Designing a minibinder against a bacterial DUF3052 domain-containing protein

The target is a bacterial DUF3052 domain-containing protein, modelled with this sequence: MNQTASQNAEEFGFKPGDIVQEWLWDDDVDDSVRAKIEELTGEELVDEDYDSAVDGVILWWRDGDDEDELSDTIVDAYAVLGNDGPLWVLTPKPGRPGAASSSTVQSAAQTAGMNAATPLTVSPDWNGIRLRAFGKGR

The starting minibinder has 88 residues: LSEEERRELIREEILRRMEEVLREEGYDADNFERYREQSARRFRYRDRDGQRYYVNYRFKDGEYVVFFRFRDDGEAQRFKFRFRLEDQ

Structure prediction before any mutation:
Amino acid sequence: MNQTASQNAEEFGFKPGDIVQEWLWDDDVDDSVRAKIEELTGEELVDEDYDSAVDGVILWWRDGDDEDELSDTIVDAYAVLGNDGPLWVLTPKPGRPGAASSSTVQSAAQTAGMNAATPLTVSPDWNGIRLRAFGKGR
Amino acid sequence: LSEEERRELIREEILRRMEEVLREEGYDADNFERYREQSARRFRYRDRDGQRYYVNYRFKDGEYVVFFRFRDDGEAQRFKFRFRLEDQ
Repeated sequence: MNQTASQNAEEFGFKPGDIVQEWLWDDDVDDSVRAKIEELTGEELVDEDYDSAVDGVILWWRDGDDEDELSDTIVDAYAVLGNDGPLWVLTPKPGRPGAASSSTVQSAAQTAGMNAATPLTVSPDWNGIRLRAFGKGR
Repeated sequence: LSEEERRELIREEILRRMEEVLREEGYDADNFERYREQSARRFRYRDRDGQRYYVNYRFKDGEYVVFFRFRDDGEAQRFKFRFRLEDQ
């Protein structure tokens, strides 16, 4: 087993066998991030057409600080989780086109009933922000 | 067709079908304009009243699968439909 892949699994919180749904994908995303997640789970990512509950969600967000749309999208994405699995907002790093500030992500998350964690670097051009529902994990 | 020309055909068909879905669901929305295109498969429409519609799609198994979303009286609405461009 590749030690690098195992360490990346811990950062995202996805586990082997997890079904992870990819939202708002297009050919401008970072394929290395997608590949890391698939390596961790051993499963291909599913798209929004997947009609069963999923174990995790990654949401490719590059619509800037459009807080209302982000909040709506977070609500929709959270509804597909089968349990309190990882939900990640992936956004371009500050200064790149379409980046959402961490304060925008936090505000949108709070409107959707979630808290945003501290941003992490997931690739040279992308940050990831994990969201957690209010009162979960107790 | 070029990739760009195919995208425009897809967008035209998506708009037509989105209008049909909205009409079937009882929405009185018309005169859509595409006002923002975030990427090749993600874009936004605005209707006459300024209502925003968020669209994304994928191509799989020979068909286009389209998702569109908007707010209705403070609640998010989400719709899905499918089509084959060759069927037009």

All structures here are computational predictions, and every outcome is calculated from the modelled interface rather than measured.

Q: The starting design is the first incumbent, the one to beat. Its R78, on strand 5, only grazes target W23 and D76. What does the swap R78E do?

A: The candidate is expected to be a much weaker binder. It cannot be placed reliably on the target, so its contacts are unknown. Repulsion between the new carboxylate and target D76 is a plausible cause.

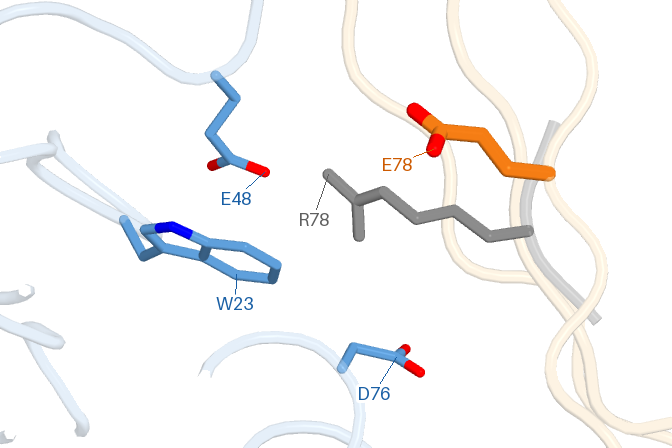
R78E near target W23, E48 and D76, with the old side chain gray, the new one orange and target residues blue. Throughout, dashed lines are the polar contacts of just the one model drawn; some don't hold up in repeat predictions, and the text doesn't count them.

Q: Binder L9, on helix 1, makes no consistent contact with the target. How does L9R fare?

A: Predicted binding is essentially unchanged, and the incumbent stays. The arginine finds no lasting partner either, probably because this position lies away from the interface.

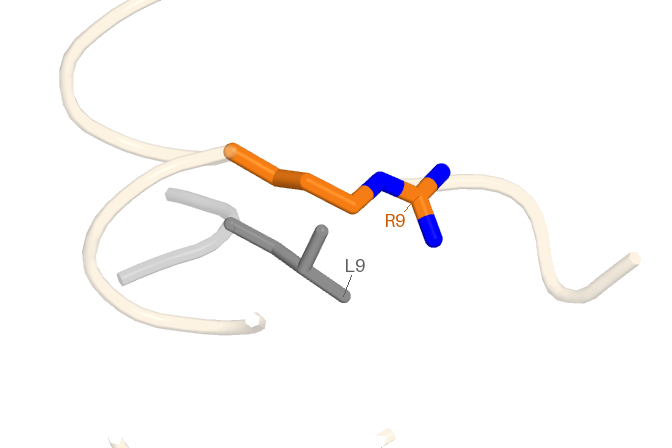
L9R, with no target residue near enough to be drawn.

Q: On strand 2, binder R42 rests against target L24 and forms a salt bridge with D63, close to the target's positive R62. What follows from R42F?

A: This is a better predicted binder, and it becomes the incumbent. F42 lies against target L24 and D63, while binder R36 gains contact with target D63 and binder Q38 with target R62. Removing repulsion and giving the leucine a nonpolar neighbour likely outweigh the lost salt bridge.

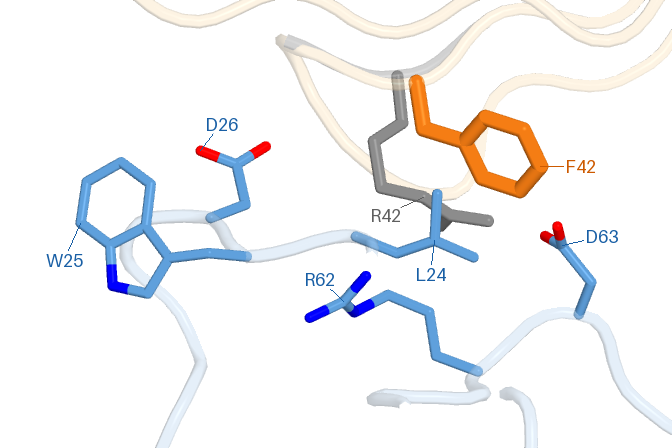
R42F among target L24, R62 and D63.

Q: Binder N56, on strand 3, touches target L24 and hydrogen-bonds to E48. What happens with N56Y?

A: The candidate is a poorer predicted binder. Tyrosine contacts target L24 and E48, but its hydrogen bond goes to the W25 backbone. Binder Y54 also loses hold of target D72, suggesting that the large ring disturbs the surrounding fit.

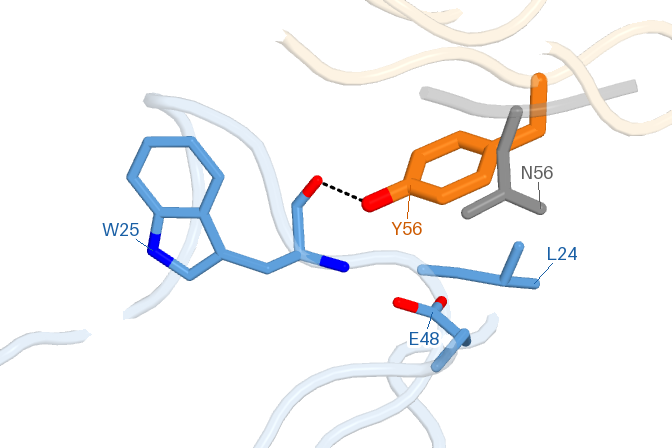
N56Y beside target L24, W25 and E48.

Q: Binder Y54, also on strand 3, lies against target E69 and D72 and hydrogen-bonds to the latter. How does Y54Q compare?

A: It is expected to bind about as well, so the incumbent keeps its tyrosine. Glutamine touches target L24 and hydrogen-bonds to E69 and T73, while binder R69 lets go of target T73. The gains and losses appear to cancel.

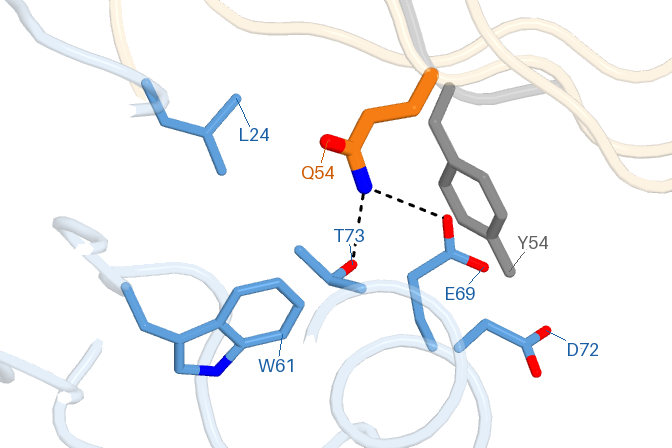
Y54Q with target L24, E69, D72 and T73.

Q: Back at binder N56, with its contact to target L24 and hydrogen bond to E48, what does N56H do?

A: A weaker binder is expected. Histidine keeps both interactions and adds a hydrogen bond to the target W25 backbone, yet binder Y54 again loses target D72. Since the E48 bond survives, ring bulk seems the likelier problem.

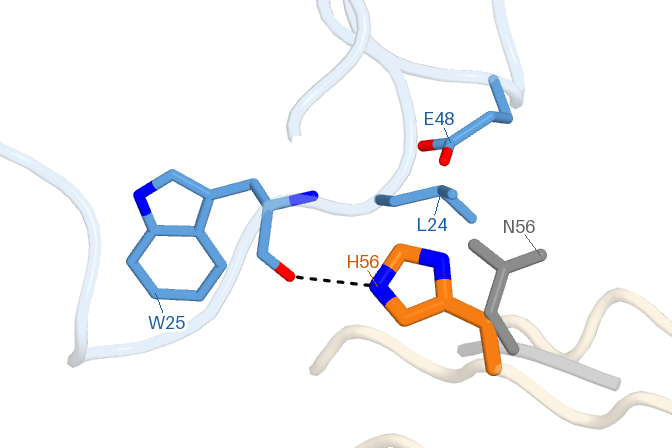
N56H beside target L24, W25 and E48.

Q: Binder Q38, on strand 1, leans on target R62 and D63. What is the effect of Q38W?

A: The swap gives a poorer predicted binder. Tryptophan keeps those contacts, hydrogen-bonds to target D63 and the R62 backbone, and reaches P97 and G98. However, binder R36 loses its hydrogen bond and packing with target D63, and binder Y35 its bond to target E69. Accommodating the indole may cost more than it brings.

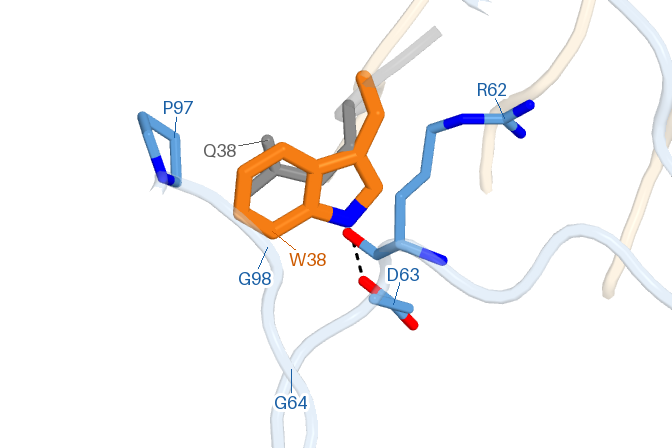
Q38W near target R62, D63, P97 and G98.

Q: On strand 4, binder F67 sits against the acidic target residues E48 and D49. How does F67K fare?

A: The candidate is expected to be a far weaker binder, and no dependable binding arrangement emerges. Although lysine complements the local charge, the broad, flat ring probably supplies packing that a flexible chain cannot.

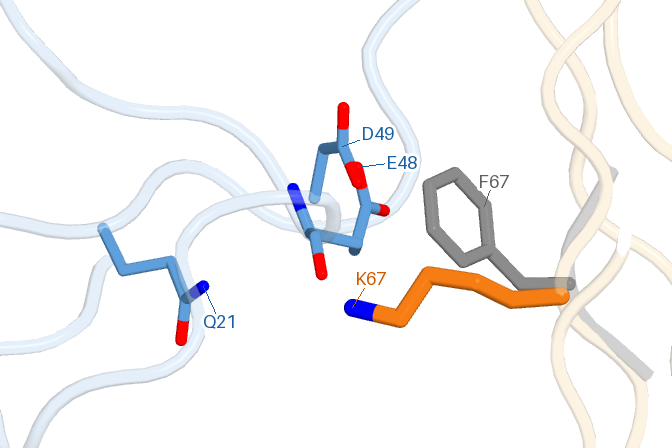
F67K laid onto the earlier design's pose, near target Q21, E48 and D49.

Q: Binder S39, on strand 1, touches and hydrogen-bonds to target D26. What comes of S39G?

A: The result is a poorer predicted binder. Glycine only brushes target D26 and has no hydroxyl to offer it. Added flexibility may also loosen the adjoining binder loop, whose backbone holds the same aspartate.

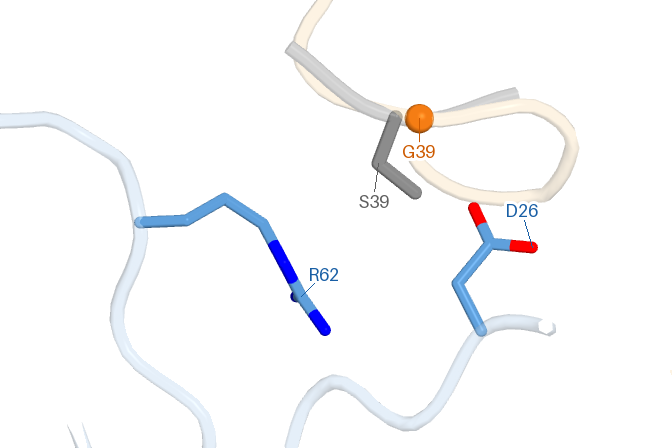
S39G beside target D26 and R62.

Q: Binder A76, on strand 5, makes only glancing contact with target D76. What does A76R do?

A: This candidate is expected to be a much stronger binder and becomes the incumbent, carrying R42F/A76R. The arginine forms salt bridges with target E69, D72 and D76, and binder R69 gains one with target E69. These acids line one side of a helix, where a long, positive side chain can apparently reach partners that alanine cannot.

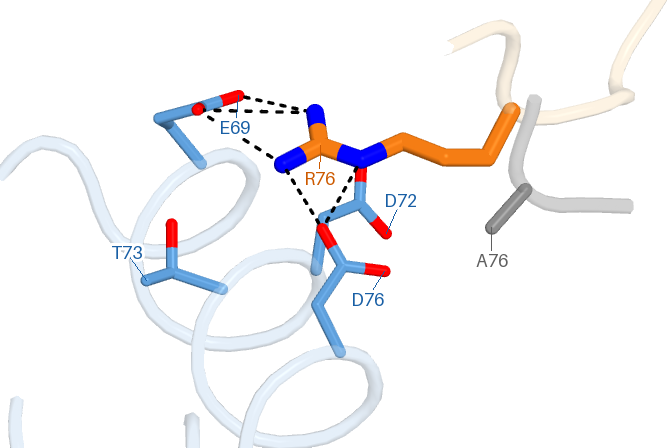
A76R with target E69, D72, T73 and D76.

Q: In the new incumbent, binder N56 still touches target L24 and hydrogen-bonds to E48. How does N56Y do in this background?

A: Again it is a poorer predicted binder. Tyrosine makes the same contacts as before, but this time binder F42 loses target D63, and binder R58 loses target D47 and the E22 backbone. The losses differ, though both cases suggest that extra bulk unsettles neighbours.

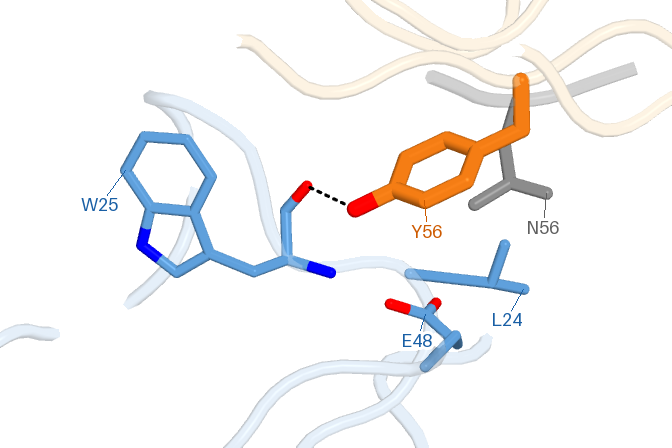
N56Y shown with target L24, W25 and E48.

Q: Binder F67 still lies against target E48 and D49. What about F67D?

A: A far weaker binder is expected, with no trustworthy placement on the target. Aspartate may repel these acids, but lysine also fares badly here, so losing the ring is the likelier shared cause.

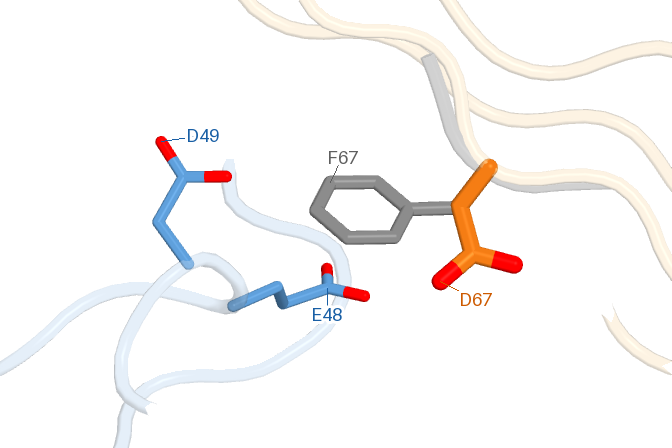
F67D near target E48 and D49.

Q: Binder F42 contacts target L24 and D63. What happens when F42R restores the original residue?

A: The reversal makes a much poorer predicted binder. Arginine regains its salt bridge with target D63 but again sits near target R62, and binder R36 loses its own bridge to that aspartate. This supports the idea that the site is too crowded with positive charge for another arginine.

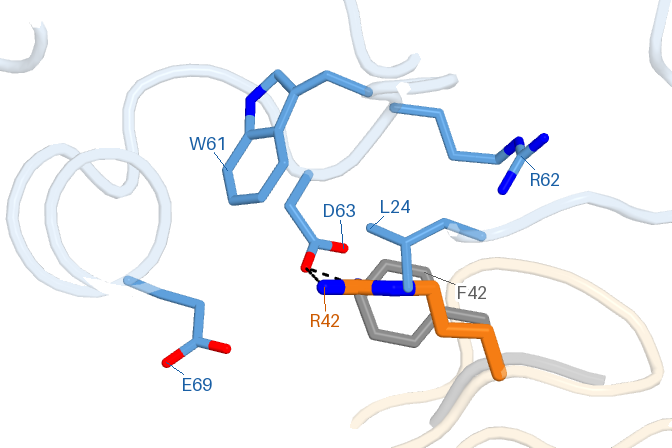
F42R among target L24, R62 and D63.

Q: F67N puts a neutral amide in place of the binder ring that meets target E48 and D49. How does it compare?

A: It is a far poorer predicted binder, and its position on the target is uncertain. With positive, negative and neutral replacements all faring badly, the ring's shape and nonpolar surface probably matter, whether for the interface or for the binder's own sheet.

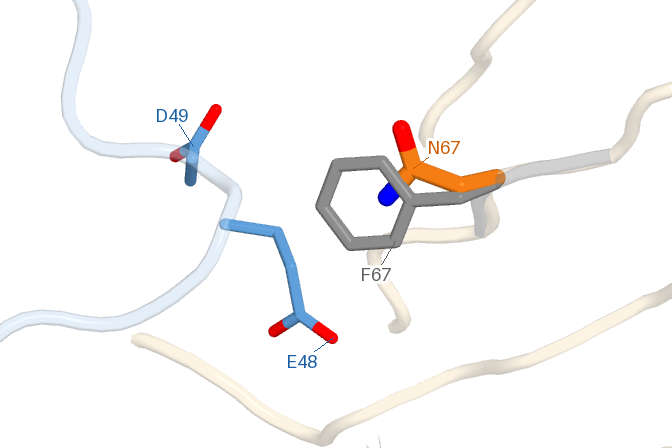
F67N laid onto the earlier design's pose, beside target E48 and D49.

Q: Binder S39 hydrogen-bonds to target D26, in a run of aspartates. What does S39R do?

A: The candidate is expected to be a weaker binder. Arginine forms salt bridges with target D26, D27 and D28, but also approaches target R62, which binder Q38 stops resting against. Repulsion may contribute, and together with the glycine result this suggests that the small hydroxyl fits particularly well.

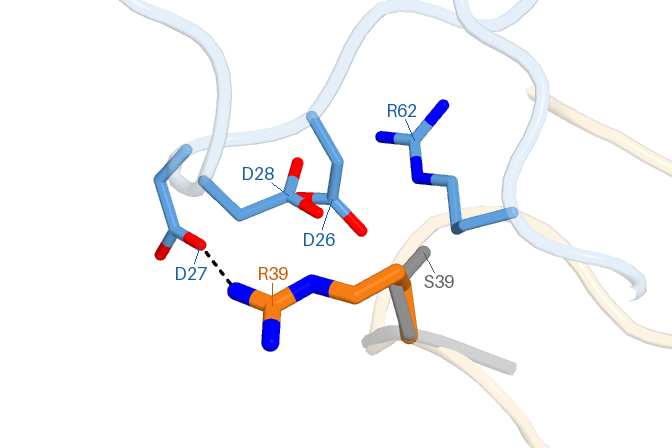
S39R with target D26, D27, D28 and R62.

Q: Binder R69, on strand 4, forms a salt bridge with target E69. What follows from R69A?

A: Predicted binding is much weaker. Alanine has no consistent target contact, and binder Y54 loses its hydrogen bond to target D66. Binder R76 alone seems unable to satisfy this acidic patch.

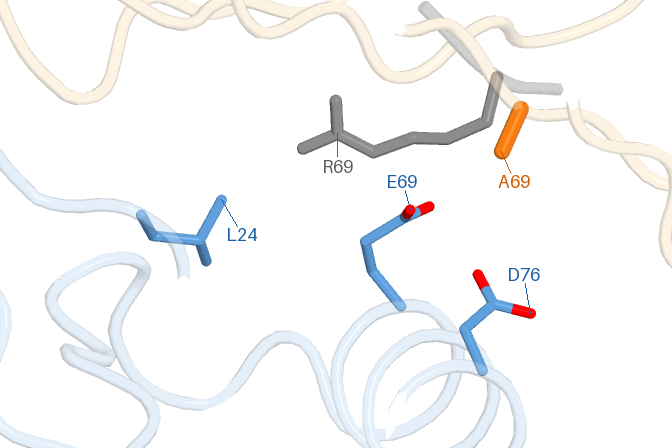
R69A near target L24, E69 and D76.

Q: Binder N56 sits by target L24 and bonds to the negatively charged E48. How does N56R fare?

A: This is a much poorer predicted binder. The modelled complex is too uncertain for contacts to explain why, but tyrosine and histidine already suggest little room for anything larger than asparagine.

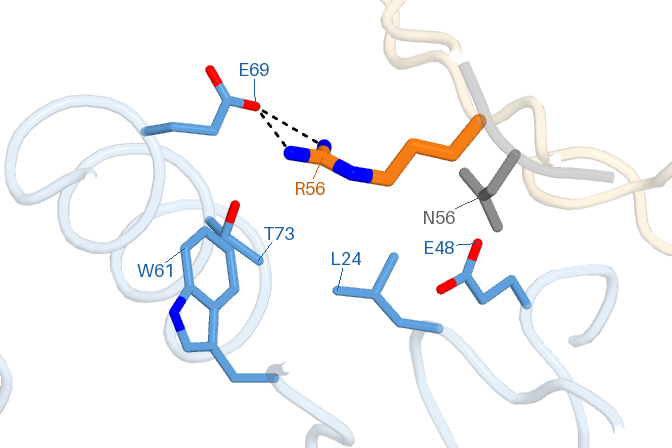
N56R among target L24, E48, W61, E69 and T73.

Q: Binder R41, in a loop, rests on target W25 and D26, forms salt bridges with D26 and D27, and bonds to D26 through its backbone. What does R41H do?

A: A much weaker binder is expected. Histidine keeps the backbone bond and adds a side-chain hydrogen bond to target D26, but the salt bridges and W25 contact disappear. Shorter and mostly uncharged, it probably cannot match arginine against this acidic loop.

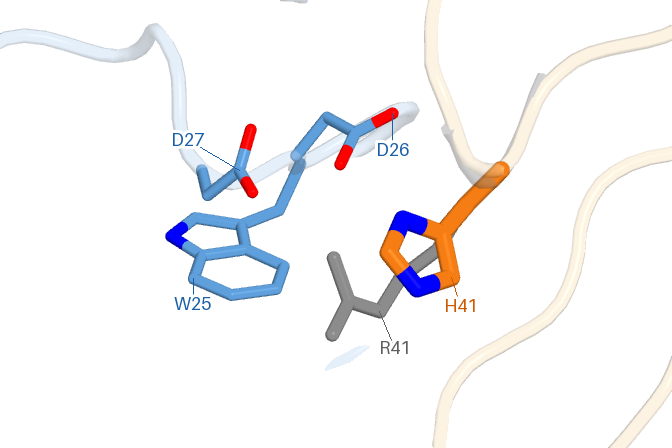
R41H beside target W25, D26 and D27.

The best design overall carries R42F/A76R and is expected to be a far stronger binder than the start: LSEEERRELIREEILRRMEEVLREEGYDADNFERYREQSARFFRYRDRDGQRYYVNYRFKDGEYVVFFRFRDDGERQRFKFRFRLEDQ

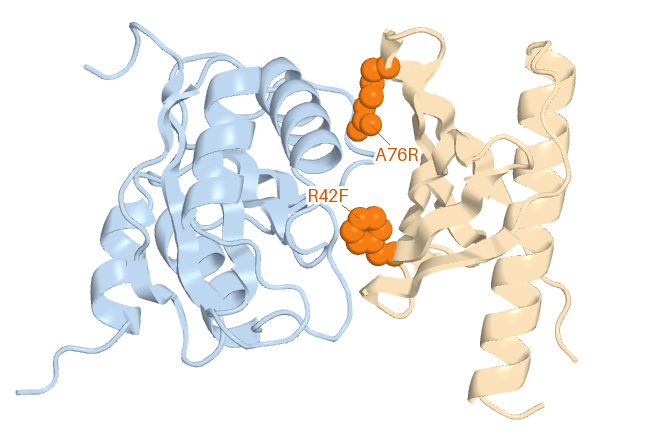
The final complex, with the target pale blue, the binder pale orange and the R42F/A76R side chains as orange spheres.

The predictions favor a binder sheet that presents well-placed positive charge to this acidic target. Binder R69 and R76 should stay long and basic for the target helix bearing E69, D72 and D76, as should binder R41 for target D26 and D27. Binder K60, K80 and R82 also pair with target D49, though no swap tests them.

Elsewhere, the predictions favor shape over charge: phenylalanine at binder position 42 against target L24, phenylalanine at 67 against target E48 and D49, and compact hydrogen-bonding side chains at binder S39 and N56. They argue against arginine at binder positions 39 and 42 near target R62, an acid at 78, and extra bulk at 38 or 56, even when the new side chain adds contacts of its own.